Scientist: This site on the toxin RelE1 mixes acidic and hydrophobic side chains, so a nanobody has to cover greasy surface while accommodating charges that are costly to strip of water.

The target sequence is: MHRVLFTERARADLDRLHAFLDAKSPRAAKRAVQRIIEGIDLLALFPRSGVIVKGDLRNAFIRFGHSRYVVRYKIDADTVLITRIWHGKEARK

The starting nanobody is: QVQLQESGGGLVQPGGSLRLSCAASGSSISNKNLGWYRQPPGKQREWVATITSSGRTYYADSVKGRFAISRDNAKNTVYLQMNDLKPEDTAVYYCNAKYAGIPSWGQGTQVTVSS

Predicted starting complex, target first:
């Protein structure tokens, strides 16, 4: 059974994404963040479902409406460590 | 913090059915992934089923087609319908709520399948 943990940077990423969306639509921001968290928590059950990026790093892709969010994570023993979260337009981050 | 209380466990014959309920208090379950886990005698706790905050369902292979998880956000409750029960389904069943990696657990309800 895997645990899900967030790095400090991943928490900041989620806050940034929420604030960006909230300025346009608070309802969409709430729903998008909820969908991202839903997908992240599923990684505890299916930790190897993400696409391998390099070494032990993986990307999970979460769709919400016309948007796609990317969650970068790695698996360390019993832990799924969320390292970065960004919108598809921010892929160069 | 969400607090969880399971009910509906008991003794049932093979082939029988039970419906487990898990009532939540302290906060809403609407934004949480909800699950059922079980601990068979002498074994580690194992995952049984999950229903996401958006209503998608996932099942362990051992229970697919026999068990159904559902949620009623208005009643702040998650359910597990267990059909065609087998002796290997004997376990303490635990309700789980998860948000952003942080779990809350119920205290468990005993299910015993024996002839």
């Amino acid at each position: 059974m895997h645990r899900v943990l967030f790095t400090e940077r991943a928490r900041a990423d989620l806050d940034r994404l929420h604030a960006f969306l909230d300025a346009k639509s608070p309802r969409a921001a709430k729903r998008a963040v909820q969908r991202i968290i839903e997908g992240i928590d599923l990684l505890a059950l299916f930790p190897r479902s993400g696409v391998i990026v390099k070494g032990d790093l993986r990307n999970a892709f979460i769709r919400f409406g016309h948007s796609r969010y990317v969650v970068r994570y790695k698996i360390d023993a019993d832990t799924v460590l969320i390292t970065r979260i960004w919108h598809g337009k921010e892929a160069r981050k | 913090q969400v607090q969880l209380q399971e009910s509906g466990g008991g003794l049932v014959q093979p082939g029988g059915s039970l419906r487990l309920s898990c009532a939540a208090s302290g906060s809403s379950i609407s934004n949480k992934n909800l699950g059922w886990y079980r601990q068979p005698p002498g074994k580690q706790r194992e995952w049984v089923a999950t229903i996401t905050s958006s209503g998608r369902t996932y099942y362990a292979d051992s229970v697919k087609g026999r068990f159904a998880i559902s949620r009623d956000n208005a009643k702040n409750t998650v359910y597990l319908q267990m059909n065609d029960l087998k002796p290997e389904d004997t376990a303490v069943y635990y309700c789980n709520a998860k948000y952003a990696g942080i779990p809350s657990w119920g205290q468990g309800t005993q299910v015993t399948v024996s002839s």

Colleague: The structures and binding effects are all computed and would need checking by experiment. Numbering runs sequentially along each chain, without an antibody scheme. Each variant is made from, and compared with, the best design so far, the incumbent.

Scientist: What does N33K in CDR1 do?

Colleague: Predicted binding is sharply reduced. The asparagine rests against target E38 and hydrogen-bonds to its backbone. Lysine might seem suited to an acidic neighbor, but the variant cannot be placed reliably, so the cause is unclear.

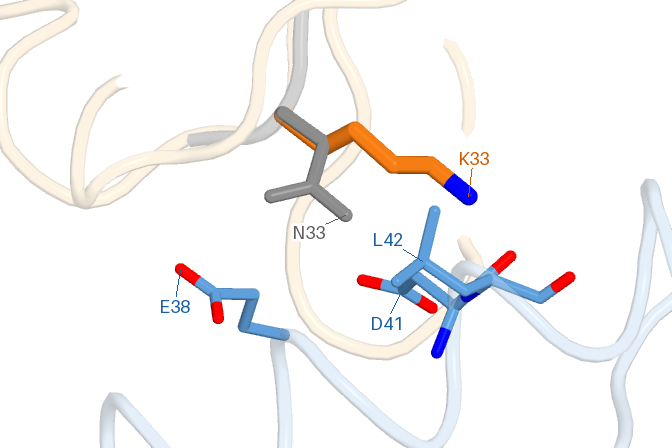
N33K is laid onto the earlier pose near target E38, D41 and L42, with the old side chain gray, the new orange and the target blue. The close-ups each come from a single predicted structure, whose polar contacts are dashed; only those that persist from model to model count as bonds in the text.

Scientist: And S54T/G101S, in CDR2 and CDR3?

Colleague: Predicted affinity is much lower. In the incumbent, S54 hydrogen-bonds to target E38, and the G101 backbone to target D41. Added bulk may disturb these bonds, but there is no dependable pose to confirm that.

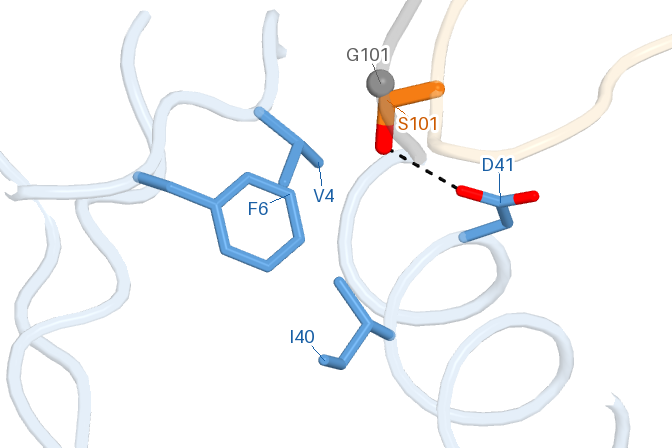
G101S is shown with target V4, F6, I40 and D41.

Scientist: What about N33L/K98I, in CDR1 and CDR3?

Colleague: Predicted binding is improved, making this the incumbent. L33 trades the asparagine's E38 contacts for packing against target D41 and L42, while I98 keeps contact with D41 and adds target M1. Better hydrophobic coverage plausibly outweighs the E38 hydrogen bonds lost by binder T52 and S54, though neither change can be credited alone.

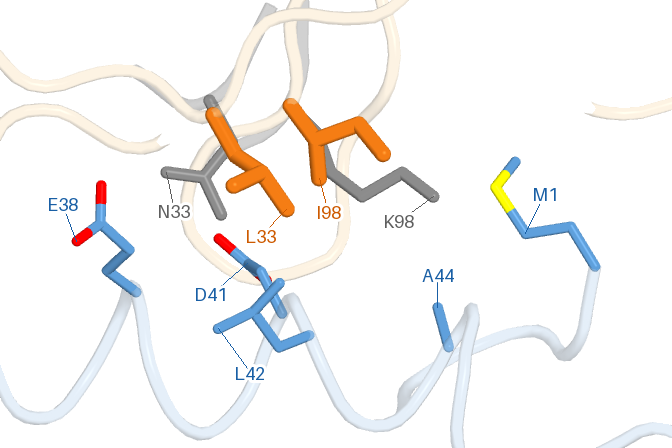
N33L/K98I is shown with target M1, E38, D41 and L42.

Scientist: How does A100L in CDR3 fare?

Colleague: The modelled interaction gets stronger, and the change is kept. The backbone bond to target D41 stays, and leucine reaches target F6 and I37, which alanine no longer steadily contacts in the incumbent. The longer side chain probably fills that hydrophobic patch better. Binder S54 also regains its bonds to target E38.

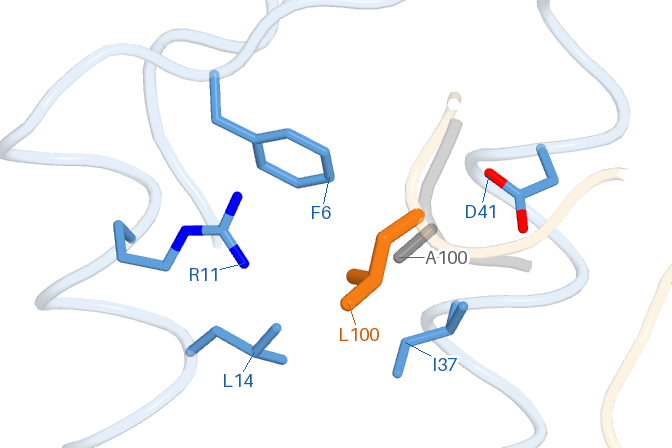
A100L is shown with target F6, L14, I37 and D41.

Scientist: What happens with R56Y/Y58N in CDR2?

Colleague: Predicted affinity decreases steeply. Neither residue at binder position 56 makes a lasting contact, but N58 gives up the tyrosine's packing against target L42 and F46. Losing that ring is the likelier cause, and S54 also loses a bond to target E38.

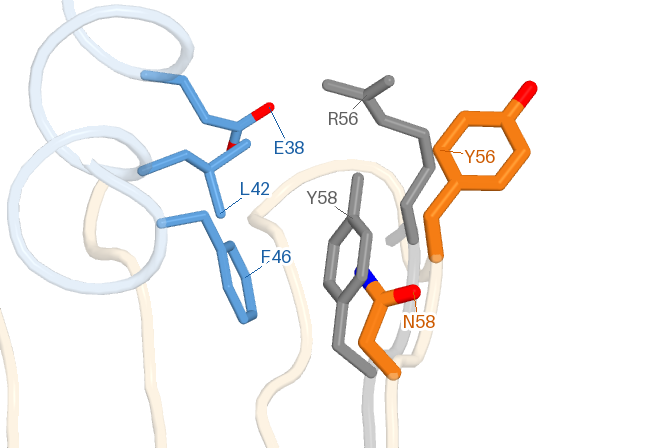
R56Y/Y58N is shown with target E38, L42 and F46.

Scientist: And S30Y/S54Y/Y58F/G101V, across all three loops?

Colleague: Together they are expected to hurt badly. Y30 only grazes the target, Y54 lies against target R35 and E38 without serine's hydrogen bonds, and F58 keeps target F46 but loses L42. V101 gains target V4, yet binder W47, T52 and Y99 shed contacts, suggesting a shifted fit.

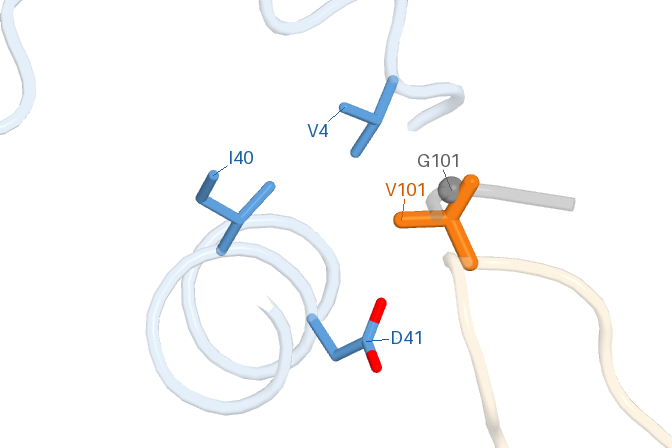
G101V is shown with target V4, I40 and D41.

Scientist: What comes of L33S/S53D/S54E/Y58M?

Colleague: Predicted binding is greatly reduced, and no trustworthy pose emerges. Acids replace two serines that hydrogen-bond to target E38, so repulsion is plausible. The leucine and tyrosine covering target L42 also go, leaving the blame uncertain.

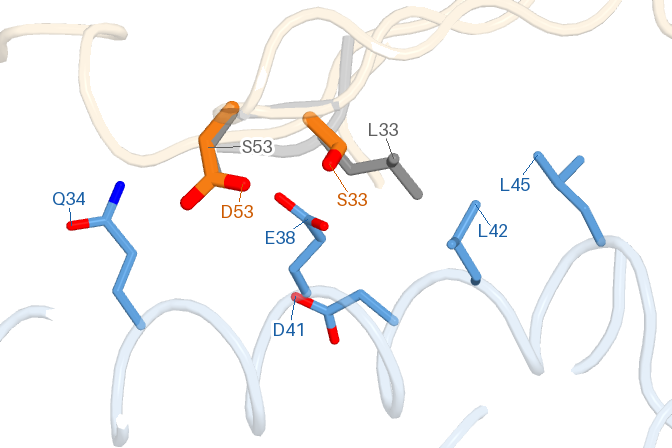
L33S/S53D is laid onto the earlier pose near target Q34, E38, D41 and L42.

Scientist: How about N31L in CDR1?

Colleague: Predicted affinity is lower. Both side chains lie against target Q34, so the local contacts explain little, although binder L100 loses touch with target F6.

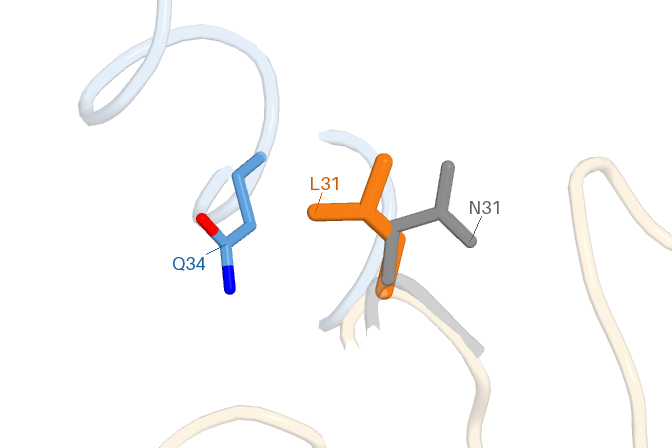
N31L is shown with target Q34.

Scientist: And I29A/L34M/Y99R/P103V, in CDR1 and CDR3?

Colleague: Predicted affinity increases, and all four changes carry forward. R99 retains contact with target I37 and adds a hydrogen bond to target Q34, consistent with arginine's greasy stem and polar tip. V103 meets target M1 as proline does, and binder Y37 replaces W105 against that methionine. Binder A29 and M34 make no persistent contact. The new bond may contribute, but this variant does not isolate it.

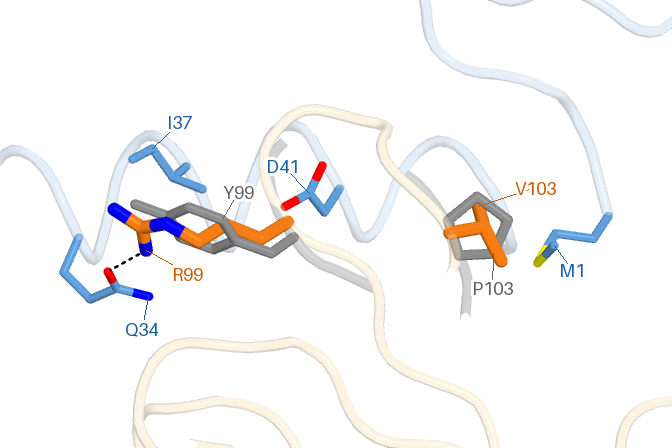
Y99R/P103V is shown with target M1, Q34, I37 and D41.

Scientist: What does T50M in CDR2 do?

Colleague: The modelled interaction gets much weaker. Either residue touches target L45, so the contacts do not explain it. Methionine may be too long for the space.

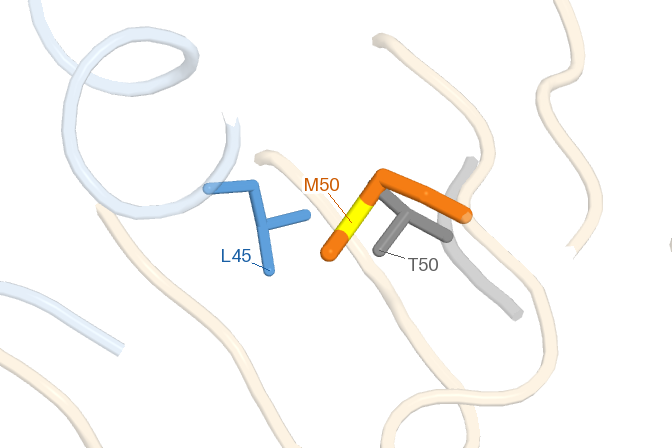
T50M is shown with target L45.

Scientist: What about T52V/S54D/Y58H/G101A?

Colleague: Predicted affinity is far lower. D54 forms a salt bridge with target R35 and A101 reaches target V4, but binder positions 52 and 54 stop hydrogen-bonding to target E38. H58 only brushes target L42, and binder W47 and T50 leave target L45. The gains apparently cannot repay those losses.

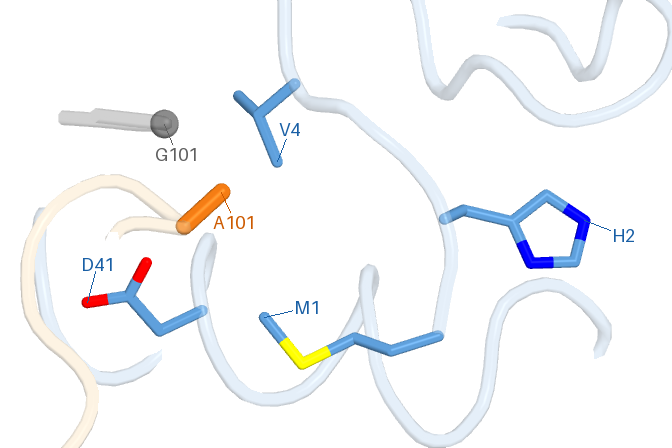
G101A is shown with target M1, H2, V4 and D41.

Scientist: And T50I/Y58K?

Colleague: This pair is expected to hurt. I50 still meets target L45, but binder W47 no longer does, and K58 touches target F46 without L42. A flexible lysine probably covers this patch less well than an aromatic ring.

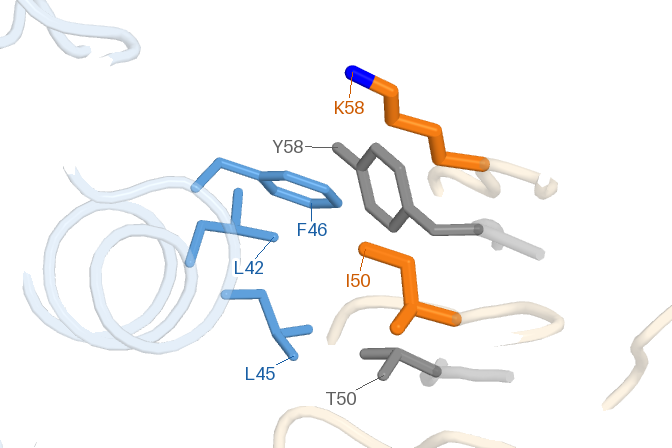
T50I/Y58K is shown with target L42, L45 and F46.

Scientist: How does L33D fare?

Colleague: Predicted binding is strongly reduced. Leucine's packing against target D41 and L42 gives way to a carboxylate close to target E38 and D41. Repulsion likely contributes, despite a new salt bridge from binder R56 to E38.

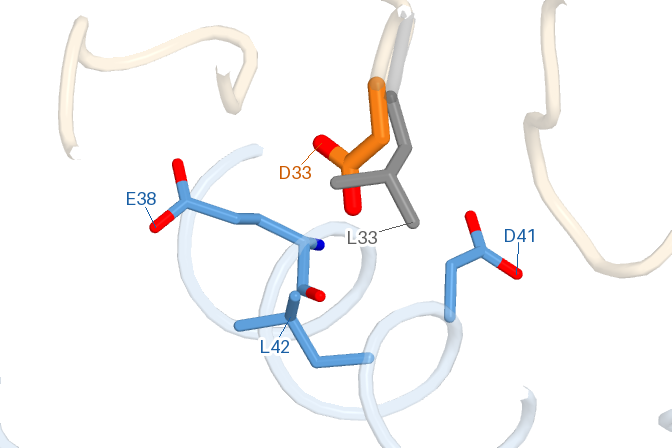
L33D is shown with target E38, D41 and L42.

Scientist: What happens with R99K/L100Q?

Colleague: The modelled interaction weakens greatly. K99 loses arginine's contacts with target Q34 and I37, and binder T52 and S54 lose their bonds to target E38. Q100 keeps leucine's contacts, but its polar amide presumably suits target F6 and I37 less well.

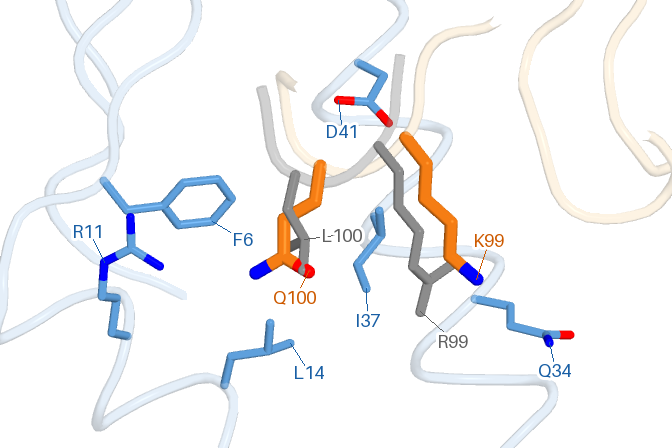
R99K/L100Q is shown with target F6, Q34, I37 and D41.

Scientist: And S53T/Y58K?

Colleague: Predicted affinity decreases sharply. T53 still bonds to target E38 but not Q34, K58 again misses target L42, and binder T52 and S54 each lose a bond to E38. The extra methyl may unsettle the loop, though its effect cannot be separated from lysine's.

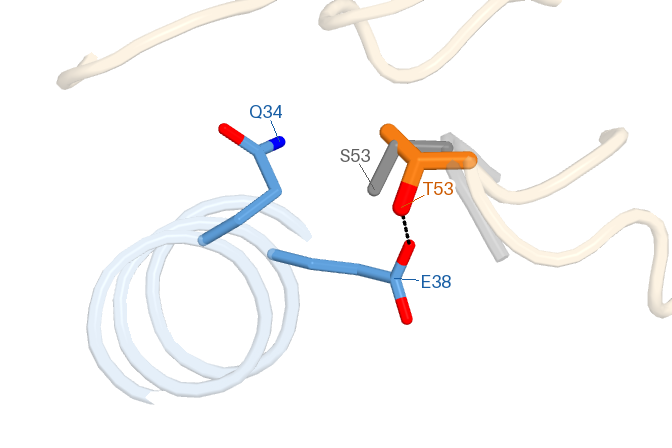
S53T is shown with target Q34 and E38.

Scientist: What does I98Y do?

Colleague: It is expected to hurt severely. Tyrosine adds contact with target A44, but binder G101 loses its backbone bond to target D41, and binder Y37 and V103 come off target M1. The ring seems to displace its neighbors.

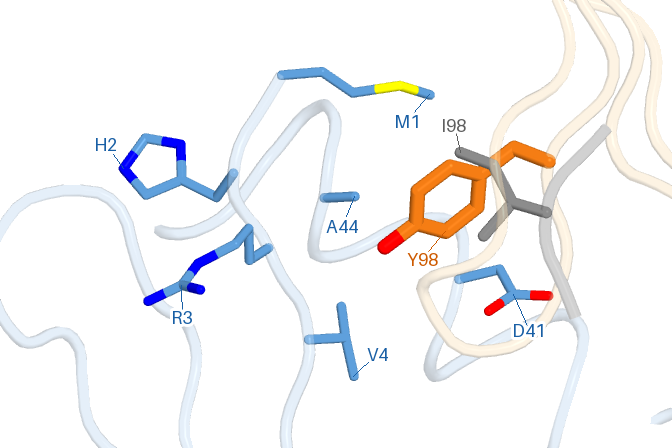
I98Y is shown with target M1, V4, D41 and A44.

Scientist: Which design is best overall?

Colleague: The one carrying I29A/N33L/L34M/K98I/Y99R/A100L/P103V. Its predicted binding is much improved over the start, and its interface is modelled with confidence.

Its sequence is: QVQLQESGGGLVQPGGSLRLSCAASGSSASNKLMGWYRQPPGKQREWVATITSSGRTYYADSVKGRFAISRDNAKNTVYLQMNDLKPEDTAVYYCNAIRLGIVSWGQGTQVTVSS

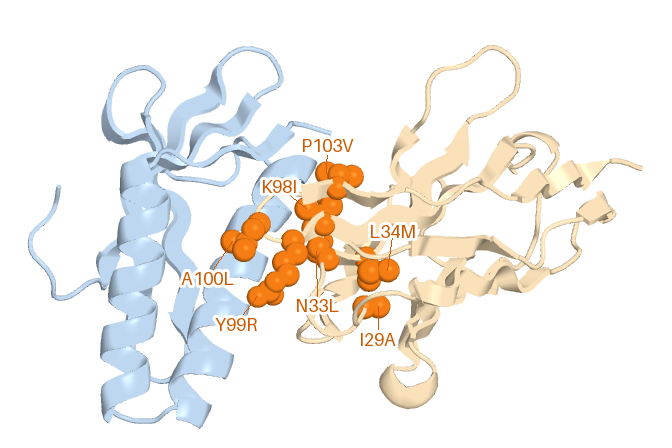
The whole final complex shows the target in pale blue and the binder in pale orange, with changed side chains as orange spheres.

Scientist: So what does this target want from a binder?

Colleague: The predictions favor small hydroxyl side chains at binder positions 52 to 54 around target E38, and backbone bonds from positions 100 and 101 to target D41. Around these they favor aliphatic packing: L33 against target L42, I98 against target M1, and L100 against target F6 and I37. They also favor keeping Y58 over target L42 and F46, compact T50 with W47 at target L45, and R99 spanning target Q34 and I37, although several of these preferences rest on combined changes. They argue against either charge at binder position 33, methionine at 50, tyrosine at 98, and combinations that put acids or bulk into the loop holding target E38.